The target was the copper homeostasis protein CutC from Gammaproteobacteria. The structures and binding outcomes described here were all computed by structure prediction; none was measured.

Target sequence: DFHYDALETELMLRDIAQCRALGCDGVVIGALDVQGGIDLALCRELVQAAGPLQVTFHRAFDAARDLPAALEQVIGLGCQRVLTSGGQVSAEAGAEVLAGLVTQAKGRISVMAGAGLGPANIAAIARRTGCTELHASAKGLRRSVMQFQNPALRGLDPDWSQTATATVAALRQALDGAR
Starting binder sequence: RYRLSLDVDDEAAADLGLVVPPPPRNREERAEAIRSLLEQARARLDPDDVLVFVISVPFVEGEPDPFSGFHLHRR

The predicted pose of the binder on its target:
């Protein structure tokens, strides 16, 4: 539920400091208060700790009670991007909300579409929403097949072994073609 | 140009040709893992792509904290 205690806060600050000291390009944060708003006090601390690093607000955003209001809060924190599915289970389901958030943002923050993006839908979602940054899993289908372990696991067709490299290439090709 | 952001676990990283260290047991090992991944990723990243890693040390609370992600991209 994205609410954190003092010990968890200290761990986050230490992790951010380490990423900063080692030269990472950015960090991913997100926290909500018990009312479903952005935990501004904590997030300000995290952004301050990140210093010059880019800050992405993660999908905790989708759990906020009022997404348009939360967007203004995330912009006010100084985050460079927000990862969101428009408050829905997937970016496809949330595409209209995502498009509204992109319009509201007016370039002040990058609204990065995420959740449920794959090669078959990523280009269409980019066009529908106006999002220019899109987030997908590089994980291959291999894990899905293993999770479906049963005594009849005699694999039948090799398409259950698609690698992350092939998936990433397909995502990139779909986006390149959408231009 | 669209920017592709990717959530990468150990198996996906290996498929992308990255040598992923074992999960760190402490913050020194986390630093070494991050350093290794930064060097490898910057040698291989497409400038328009971002790789997101989650690397955490569970020792303090006994739970893997949901934050600890960092991302890499070239500008």
């Amino acid at each position: 539920d994205f609410h954190y205690d003092a010990l968890e806060t200290e761990l986050m600050l230490r992790d951010i400091a380490q990423c900063r000291a080692l030269g990472c390009d950015g960090v991913v944060i997100g926290a909500l208060d018990v009312q479903g708003g952005i935990d501004l006090a904590l997030c300000r601390e995290l952004v301050q700790a990140a210093g010059p690093l880019q800050v992405t607000f993660h999908r905790a955003f989708d759990a906020a009670r009022d997404l348009p209001a939360a967007l203004e809060q995330v912009i006010g924190l100084g985050c460079q991007r927000v990862l969101t599915s428009g408050g829905q289970v997937s970016a496809e389901a949330g595409a209209e909300v995502l498009a509204g958030l992109v319009t509201q943002a007016k370039g002040r923050i990058s609204v990065m579409a995420g959740a449920g993006l794959g090669p078959a839908n990523i280009a269409a979602i980019a066009r529908r929403t106006g999002c220019t940054e899109l987030h997908a899993s590089a994980k291959g289908l291999r894990r899905s097949v293993m999770q479906f372990q049963n005594p009849a696991l005699r694999g039948l067709d090799p398409d259950w072994s698609q690698t992350a490299t092939a998936t990433v290439a397909a995502l990139r090709q779909a986006l390149d073609g959408a231009r | 140009r669209y920017r592709l952001s990717l959530d990468v676990d150990d198996e996906a990283a290996a498929d992308l040709g990255l040598v992923v260290p074992p999960p760190p047991r402490n913050r020194e090992e986390r630093a070494e893992a991050i350093r290794s991944l930064l060097e490898q990723a910057r040698a291989r990243l497409d400038p328009d792509d971002v790789l997101v890693f989650v690397i955490s040390v569970p020792f303090v609370e006994g739970e893997p904290d949901p934050f600890s992600g960092f991302h890499l991209h070239r500008r």

The first variant carried three substitutions in the binder: arginine 30 to phenylalanine, phenylalanine 67 to asparagine and leucine 72 to phenylalanine. Together they presumably made the binder inferior to the incumbent, which was still the starting design. Arg30, on the second helix, had paired its charge with the target's Asp15 and hydrogen-bonded to the target's Gln18. Phe67 and Leu72 had made only slight contact. The variant's predicted pose was too uncertain to read new contacts from, but phenylalanine cannot replace a charge pair, which may have contributed.

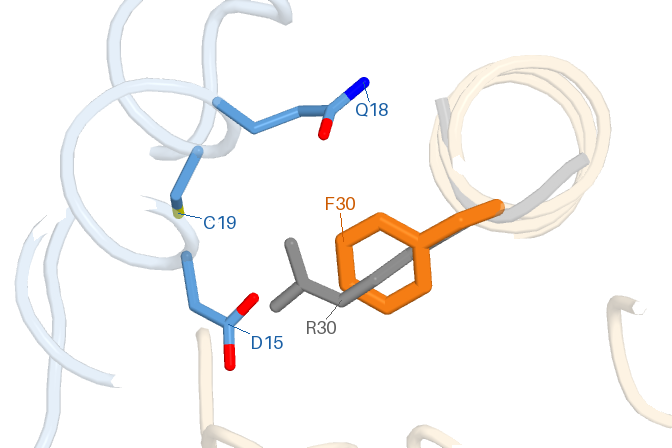
Binder arginine 30 to phenylalanine, with target residues Asp15, Gln18 and Cys19; the old side chain is gray, the new one orange and the target's residues blue. Dashes in these pictures mark polar contacts in a single prediction; the text follows the consensus of the predictions, so the two can differ.

The next variant combined tyrosine 2 to proline with arginine 27 to tryptophan. With this pair, predicted binding came out stronger than for the incumbent, and both substitutions were carried forward. Tyr2, near the binder's start, had rested against the target's Ala126, Thr132, Leu134 and Leu175; Pro2 kept only Leu175 but gained a backbone hydrogen bond to Arg172. Arg27 had paired with the target's Asp15 while sitting close to the like-charged Arg14. Trp27 lay against both, and its backbone still bonded to Gln18. Relief from that repulsion may have helped, though the pose also shifted and the two changes were not separated.

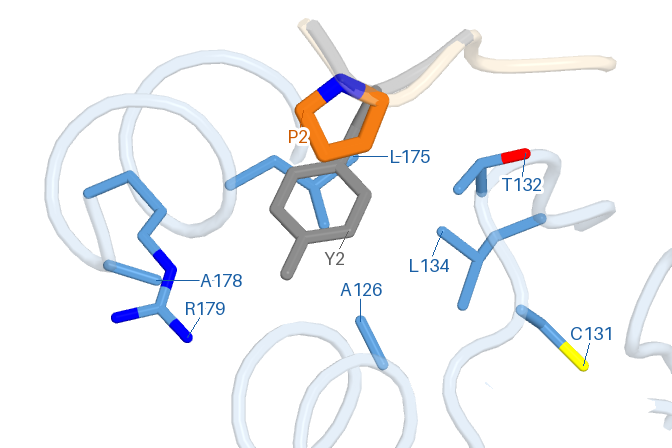
Binder tyrosine 2 to proline, with target residues Ala126, Cys131, Thr132, Leu134, Leu175, Ala178 and Arg179.

Then came leucine 4 to valine, leucine 38 to glutamate and histidine 71 to phenylalanine. The binder bearing all three was predicted to stick to the target worse than the incumbent, so none was kept. Val4 made only light contact where Leu4 had nestled against the target's Leu171 and Leu175. Glu38 likewise lost Leu38's firm contact with Cys24. Phe71, by contrast, gained neighbors from Asp25 to Val28, plus Gln54, in a shifted pose. The shorter side chain at 4 and the charge at 38 may have outweighed that gain.

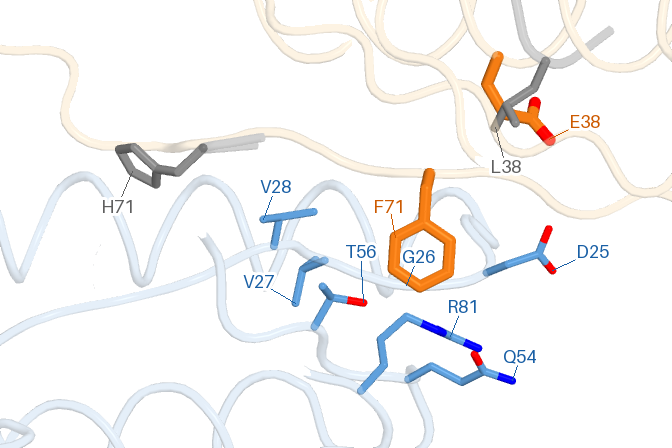
Binder histidine 71 to phenylalanine and leucine 38 to glutamate, the old binder laid onto the new pose, with target residues Asp25, Gly26, Val27, Val28, Gln54, Thr56 and Arg81.

Arginine 3 to glutamine and alanine 12 to leucine followed. With these made, the binder was expected to bind the target worse, and the incumbent stood. Gln3 kept the first strand's backbone pairing with the target's Thr132 and Leu134, but being uncharged it could not keep Arg3's salt bridge with Glu133. That loss may have mattered. Leu12, on the first helix, gained contact with Ala138, yet the pose moved and nearby contacts from Ser5, Asp9 and Leu16 disappeared.

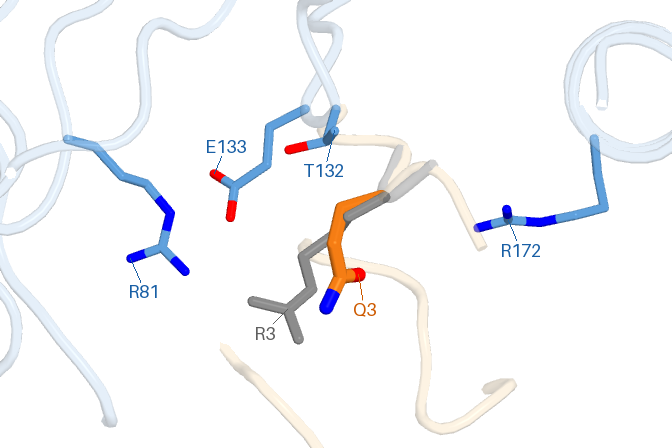
Binder arginine 3 to glutamine, with target residues Arg81, Thr132, Glu133 and Arg172.

A single substitution came next, on the second strand: phenylalanine 53 to glutamine. It presumably made the binder superior to the incumbent, and it was kept. Phe53 had no steady contact with the target. Gln53 sat against Cys19, and its backbone paired with Gly26 and Val28. The gain came even though Arg3 lost its salt bridge with the target's Glu133. Glutamine seemed to suit this position better than the aromatic ring, though the contacts did not show why.

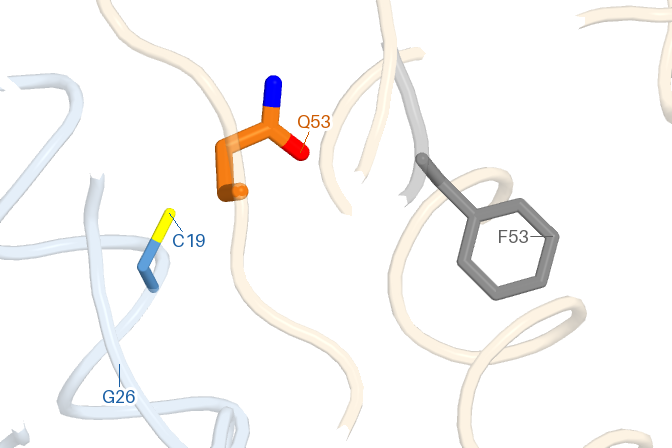
Binder phenylalanine 53 to glutamine, the old binder laid onto the new pose, with target residues Cys19 and Gly26.

The same strand was then changed twice at once, leucine 51 to phenylalanine and glutamine 53 to serine. With both, predicted binding came out weaker than for the incumbent, and neither was kept. Phe51 reached the target's Asp25 and Gln54 but gave up Leu51's backbone bonds to Asp25. Ser53 touched Gly26 and Val27 but lost the contact with Cys19 and the backbone pairing with Gly26 and Val28. The lost pairing was a plausible cause, whichever substitution was behind it.

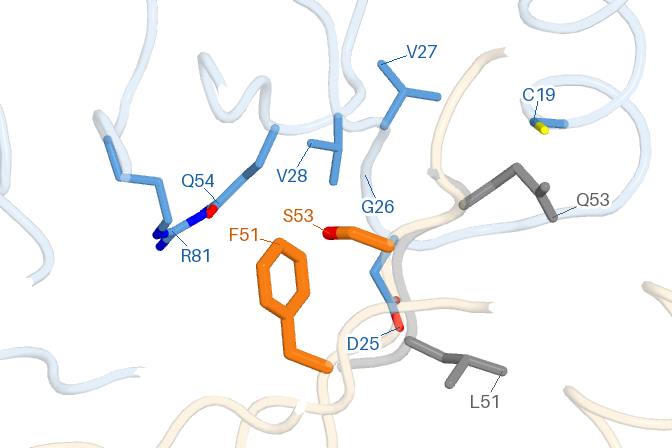
Binder glutamine 53 to serine and leucine 51 to phenylalanine, with target residues Cys19, Asp25, Gly26, Val27, Val28, Gln54 and Arg81.

Next, phenylalanine 59 to tryptophan was tried alone. The binder bearing it was predicted to stick to the target worse than the incumbent, and it was dropped. Phe59, in a loop, had only grazed the target's Leu11 and Asp15, and Trp59 grazed Leu11 alone. Elsewhere Arg3 regained its salt bridge, while binder Asp9 lost one with the target's Lys139. These mixed changes did not clearly explain the result.

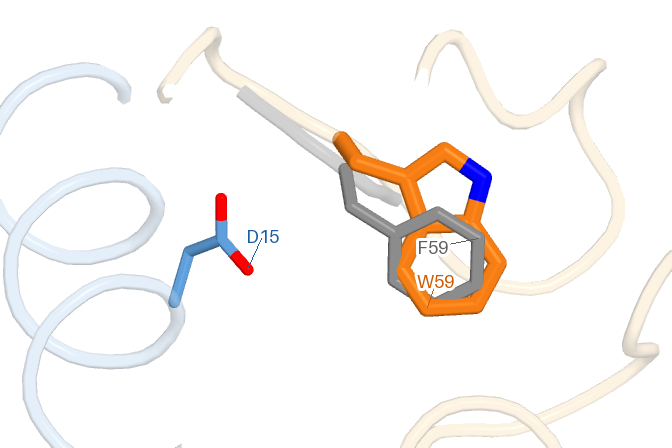
Binder phenylalanine 59 to tryptophan, with target residue Asp15.

The following variant paired serine 56 to valine with histidine 73 to leucine. With these made, the binder was expected to bind the target better, and both became part of the incumbent. Ser56 had touched the target's His58 and made a backbone bond to Tyr4. Val56 instead settled among Met12, Asp15, Ile16, Val27 and Ile29, with backbone pairing to Val28. Leu73 kept His73's contact with Arg81 and added Glu133. A likely reason was that valine, being hydrophobic, suited the mostly nonpolar surroundings at 56, but the pair was never split.

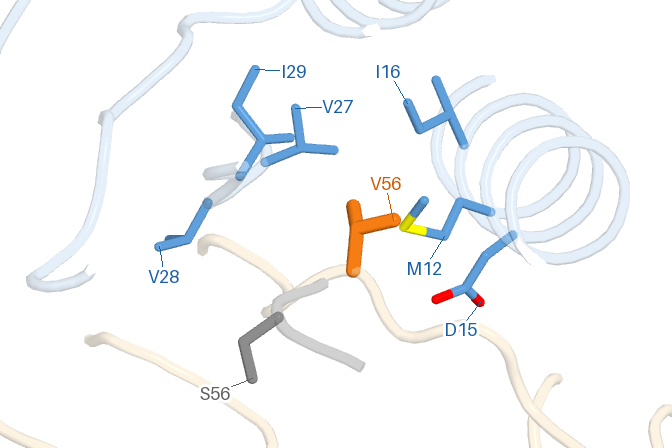
Binder serine 56 to valine, the old binder laid onto the new pose, with target residues Met12, Asp15, Ile16, Val27, Val28 and Ile29.

Glutamate 11 to alanine and leucine 73 to phenylalanine were tested together. They presumably made the binder inferior to the incumbent, and both were set aside. Glu11, on the first helix, had lain against the target's Arg142; Ala11 had no steady contact. Phe73 kept Arg81 and exchanged Glu133 for Met112. Removing a negative charge beside a positive one may have cost binding, although the change at 73 could have contributed too.

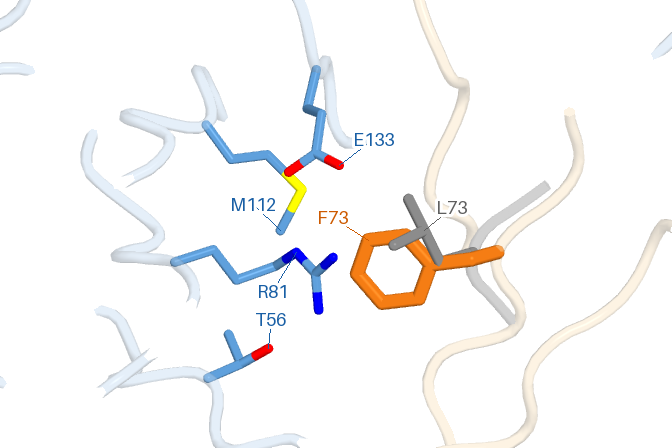
Binder leucine 73 to phenylalanine, with target residues Thr56, Arg81, Met112 and Glu133.

Leucine 6 to methionine came with phenylalanine 59 to leucine. With the pair, predicted binding came out weaker than for the incumbent, which was retained. Met6, on the first strand, kept the target's Ala136, lost Val168 and gained Ser137 and Leu171. Leu59 grazed Leu11 just as Phe59 had. Trp27 and Arg30 even gained contacts, while Ser5 lost a backbone bond to His135. The contacts gave no clear reason for the decline.

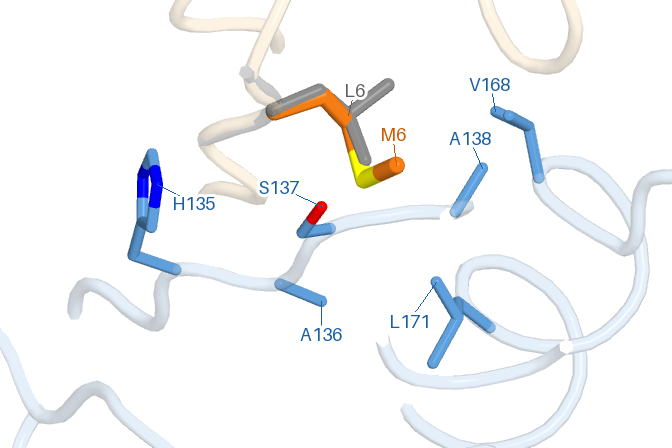
Binder leucine 6 to methionine, with target residues His135, Ala136, Ser137, Ala138, Val168 and Leu171.

Phenylalanine 59 to leucine then reappeared, this time beside arginine 1 to histidine. The binder bearing both was predicted to stick to the target worse than the incumbent, so neither was adopted. Arg1 had formed a salt bridge with the target's Asp176 while lying against Arg172. His1 kept a hydrogen bond to Asp176 but left Arg172, and Pro2 lost its backbone bond there. Histidine is mostly uncharged near neutral pH, so a weaker attraction to Asp176 was one possible reason.

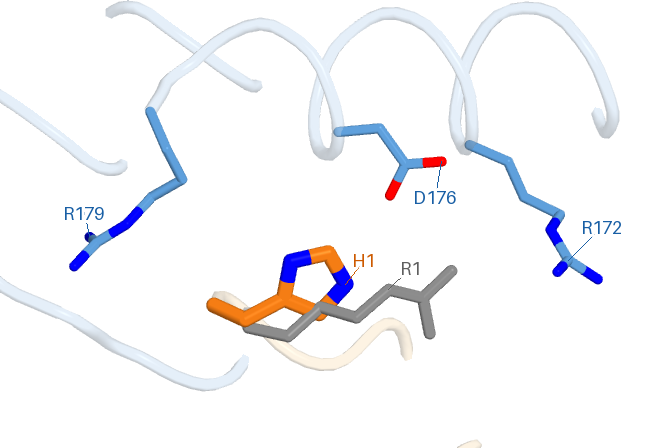
Binder arginine 1 to histidine, with target residues Arg172, Asp176 and Arg179.

Three substitutions followed: tryptophan 27 to lysine, arginine 42 to threonine and arginine 75 to glutamine. With them made, the binder was expected to bind the target far worse, and all were rejected. Lys27 gave up Trp27's contacts with the target's Arg14 and Asp15 for faint ones with Leu11 and Gln18. Thr42 lost everything Arg42 had held: a salt bridge with Asp25 and a hydrogen bond to the backbone of Gly23. Position 75 had little contact either way. The loss of the charge pair at 42 probably weighed heavily, though the trio was not separated.

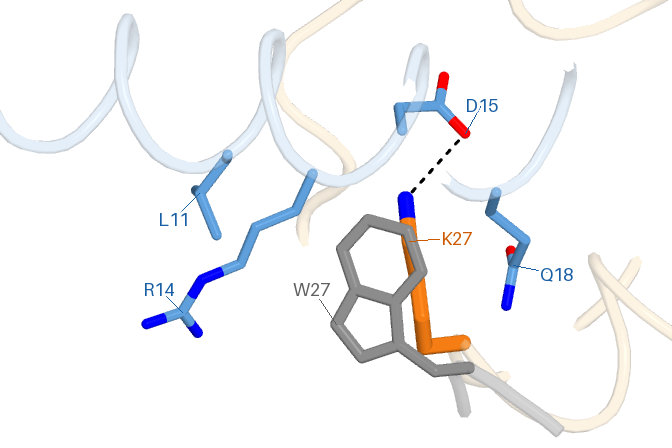
Binder tryptophan 27 to lysine, with target residues Leu11, Arg14, Asp15 and Gln18.

Another trio was aspartate 9 to asparagine, isoleucine 55 to valine and histidine 71 to isoleucine. Together they presumably made the binder superior to the incumbent, and all three were carried forward. Asn9 lost Asp9's contacts with the target's Lys139, and Ile71 lost those of His71 with Val28 and His135. Val55 still rested on Val28. Meanwhile the unchanged Phe70 gained Val28 and Thr56, and Leu4 gained Arg172. The added contact around hydrophobic Phe70 may have paid for the losses.

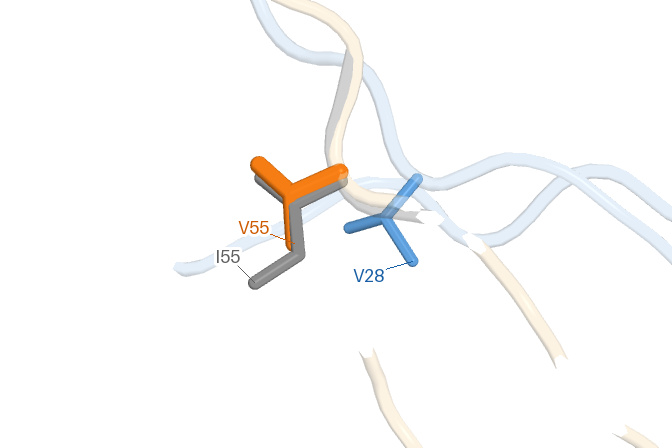
Binder isoleucine 55 to valine, with target residue Val28.

Next came arginine 30 to tyrosine, valine 54 to isoleucine and valine 55 to proline. With these, predicted binding came out weaker than for the incumbent, and none was kept. Tyr30 still hydrogen-bonded to the target's Asp15 but lost the salt bridge. Ile54 kept its backbone pairing with Gly26 and Val28 and added Cys24 to its contact with Cys19. Pro55 made only faint contact with Val28. Tyrosine's lack of a positive charge opposite Asp15 was one plausible cause among the three changes.

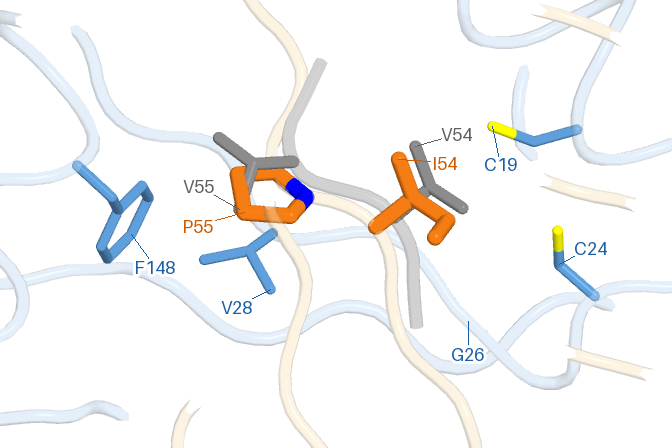
Binder valine 54 to isoleucine and valine 55 to proline, with target residues Cys19, Cys24, Gly26, Val28 and Phe148.

Finally, arginine 42 to tyrosine, valine 56 to asparagine and proline 58 to valine were combined. The binder bearing them was predicted to stick to the target far worse than the incumbent, and they were discarded. Tyr42, Asn56 and Val58 all lacked steady contact. Gone were Arg42's salt bridge with the target's Asp25, Val56's nonpolar surroundings and Pro58's contacts with Tyr4, Glu8, Leu11 and Met12. Losing a charge pair and hydrophobic contact together probably explained the size of the drop, without showing which mattered most.

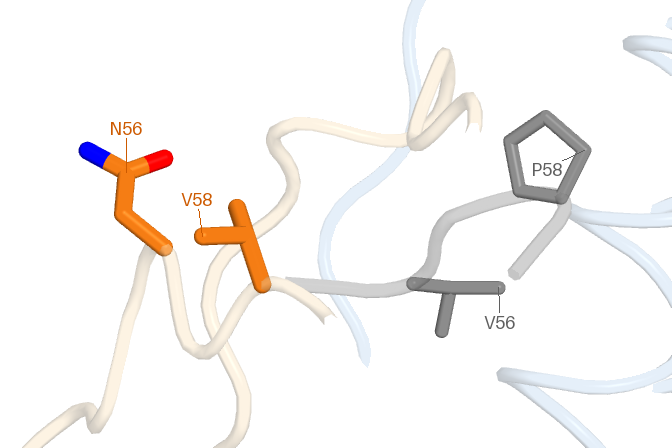
Binder valine 56 to asparagine and proline 58 to valine, the old binder laid onto the new pose, with no target residue close enough to be drawn.

The best design was therefore the one that had taken in asparagine 9, valine 55 and isoleucine 71 on top of the earlier gains. It was predicted to bind far better than the starting design.

Final binder sequence: RPRLSLDVNDEAAADLGLVVPPPPRNWEERAEAIRSLLEQARARLDPDDVLVQVVVVPFVEGEPDPFSGFILLRR

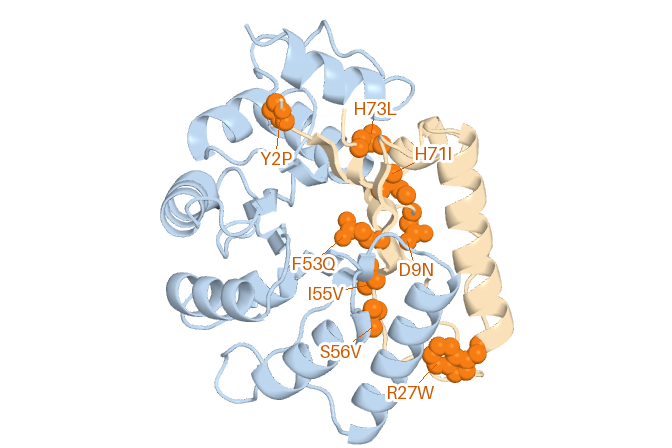
The whole final complex, target pale blue and binder pale orange, with the side chains that differ from the start as orange spheres.

What did this target want from a binder? The predictions favored positive charge opposite its acidic residues: Arg42 at the target's Asp25, Arg30 at Asp15 and Arg1 at Asp176. Every variant that replaced one of these fared worse, though always with other changes. Glu11 near the target's Arg142 was the reverse case, with the same doubt.

They also favored compact hydrophobic side chains at 56 and 58, facing the region around Met12, and leucines at 4, 6 and 38. At 27, tryptophan appeared in a gain and lysine in a large loss. The middle strand wanted its backbone pairing with the target's Gly26 and Val28 left intact, with glutamine at 53; that substitution for phenylalanine was the one gain isolated to a single change.

The things to avoid were uncharged replacements for the paired arginines, a polar residue at 56 and a charge at 38. Phe59 was best left alone: tryptophan did worse by itself, and leucine did worse in both pairings. Finally, more contacts did not guarantee better predicted binding, as phenylalanine 71 and methionine 6 showed.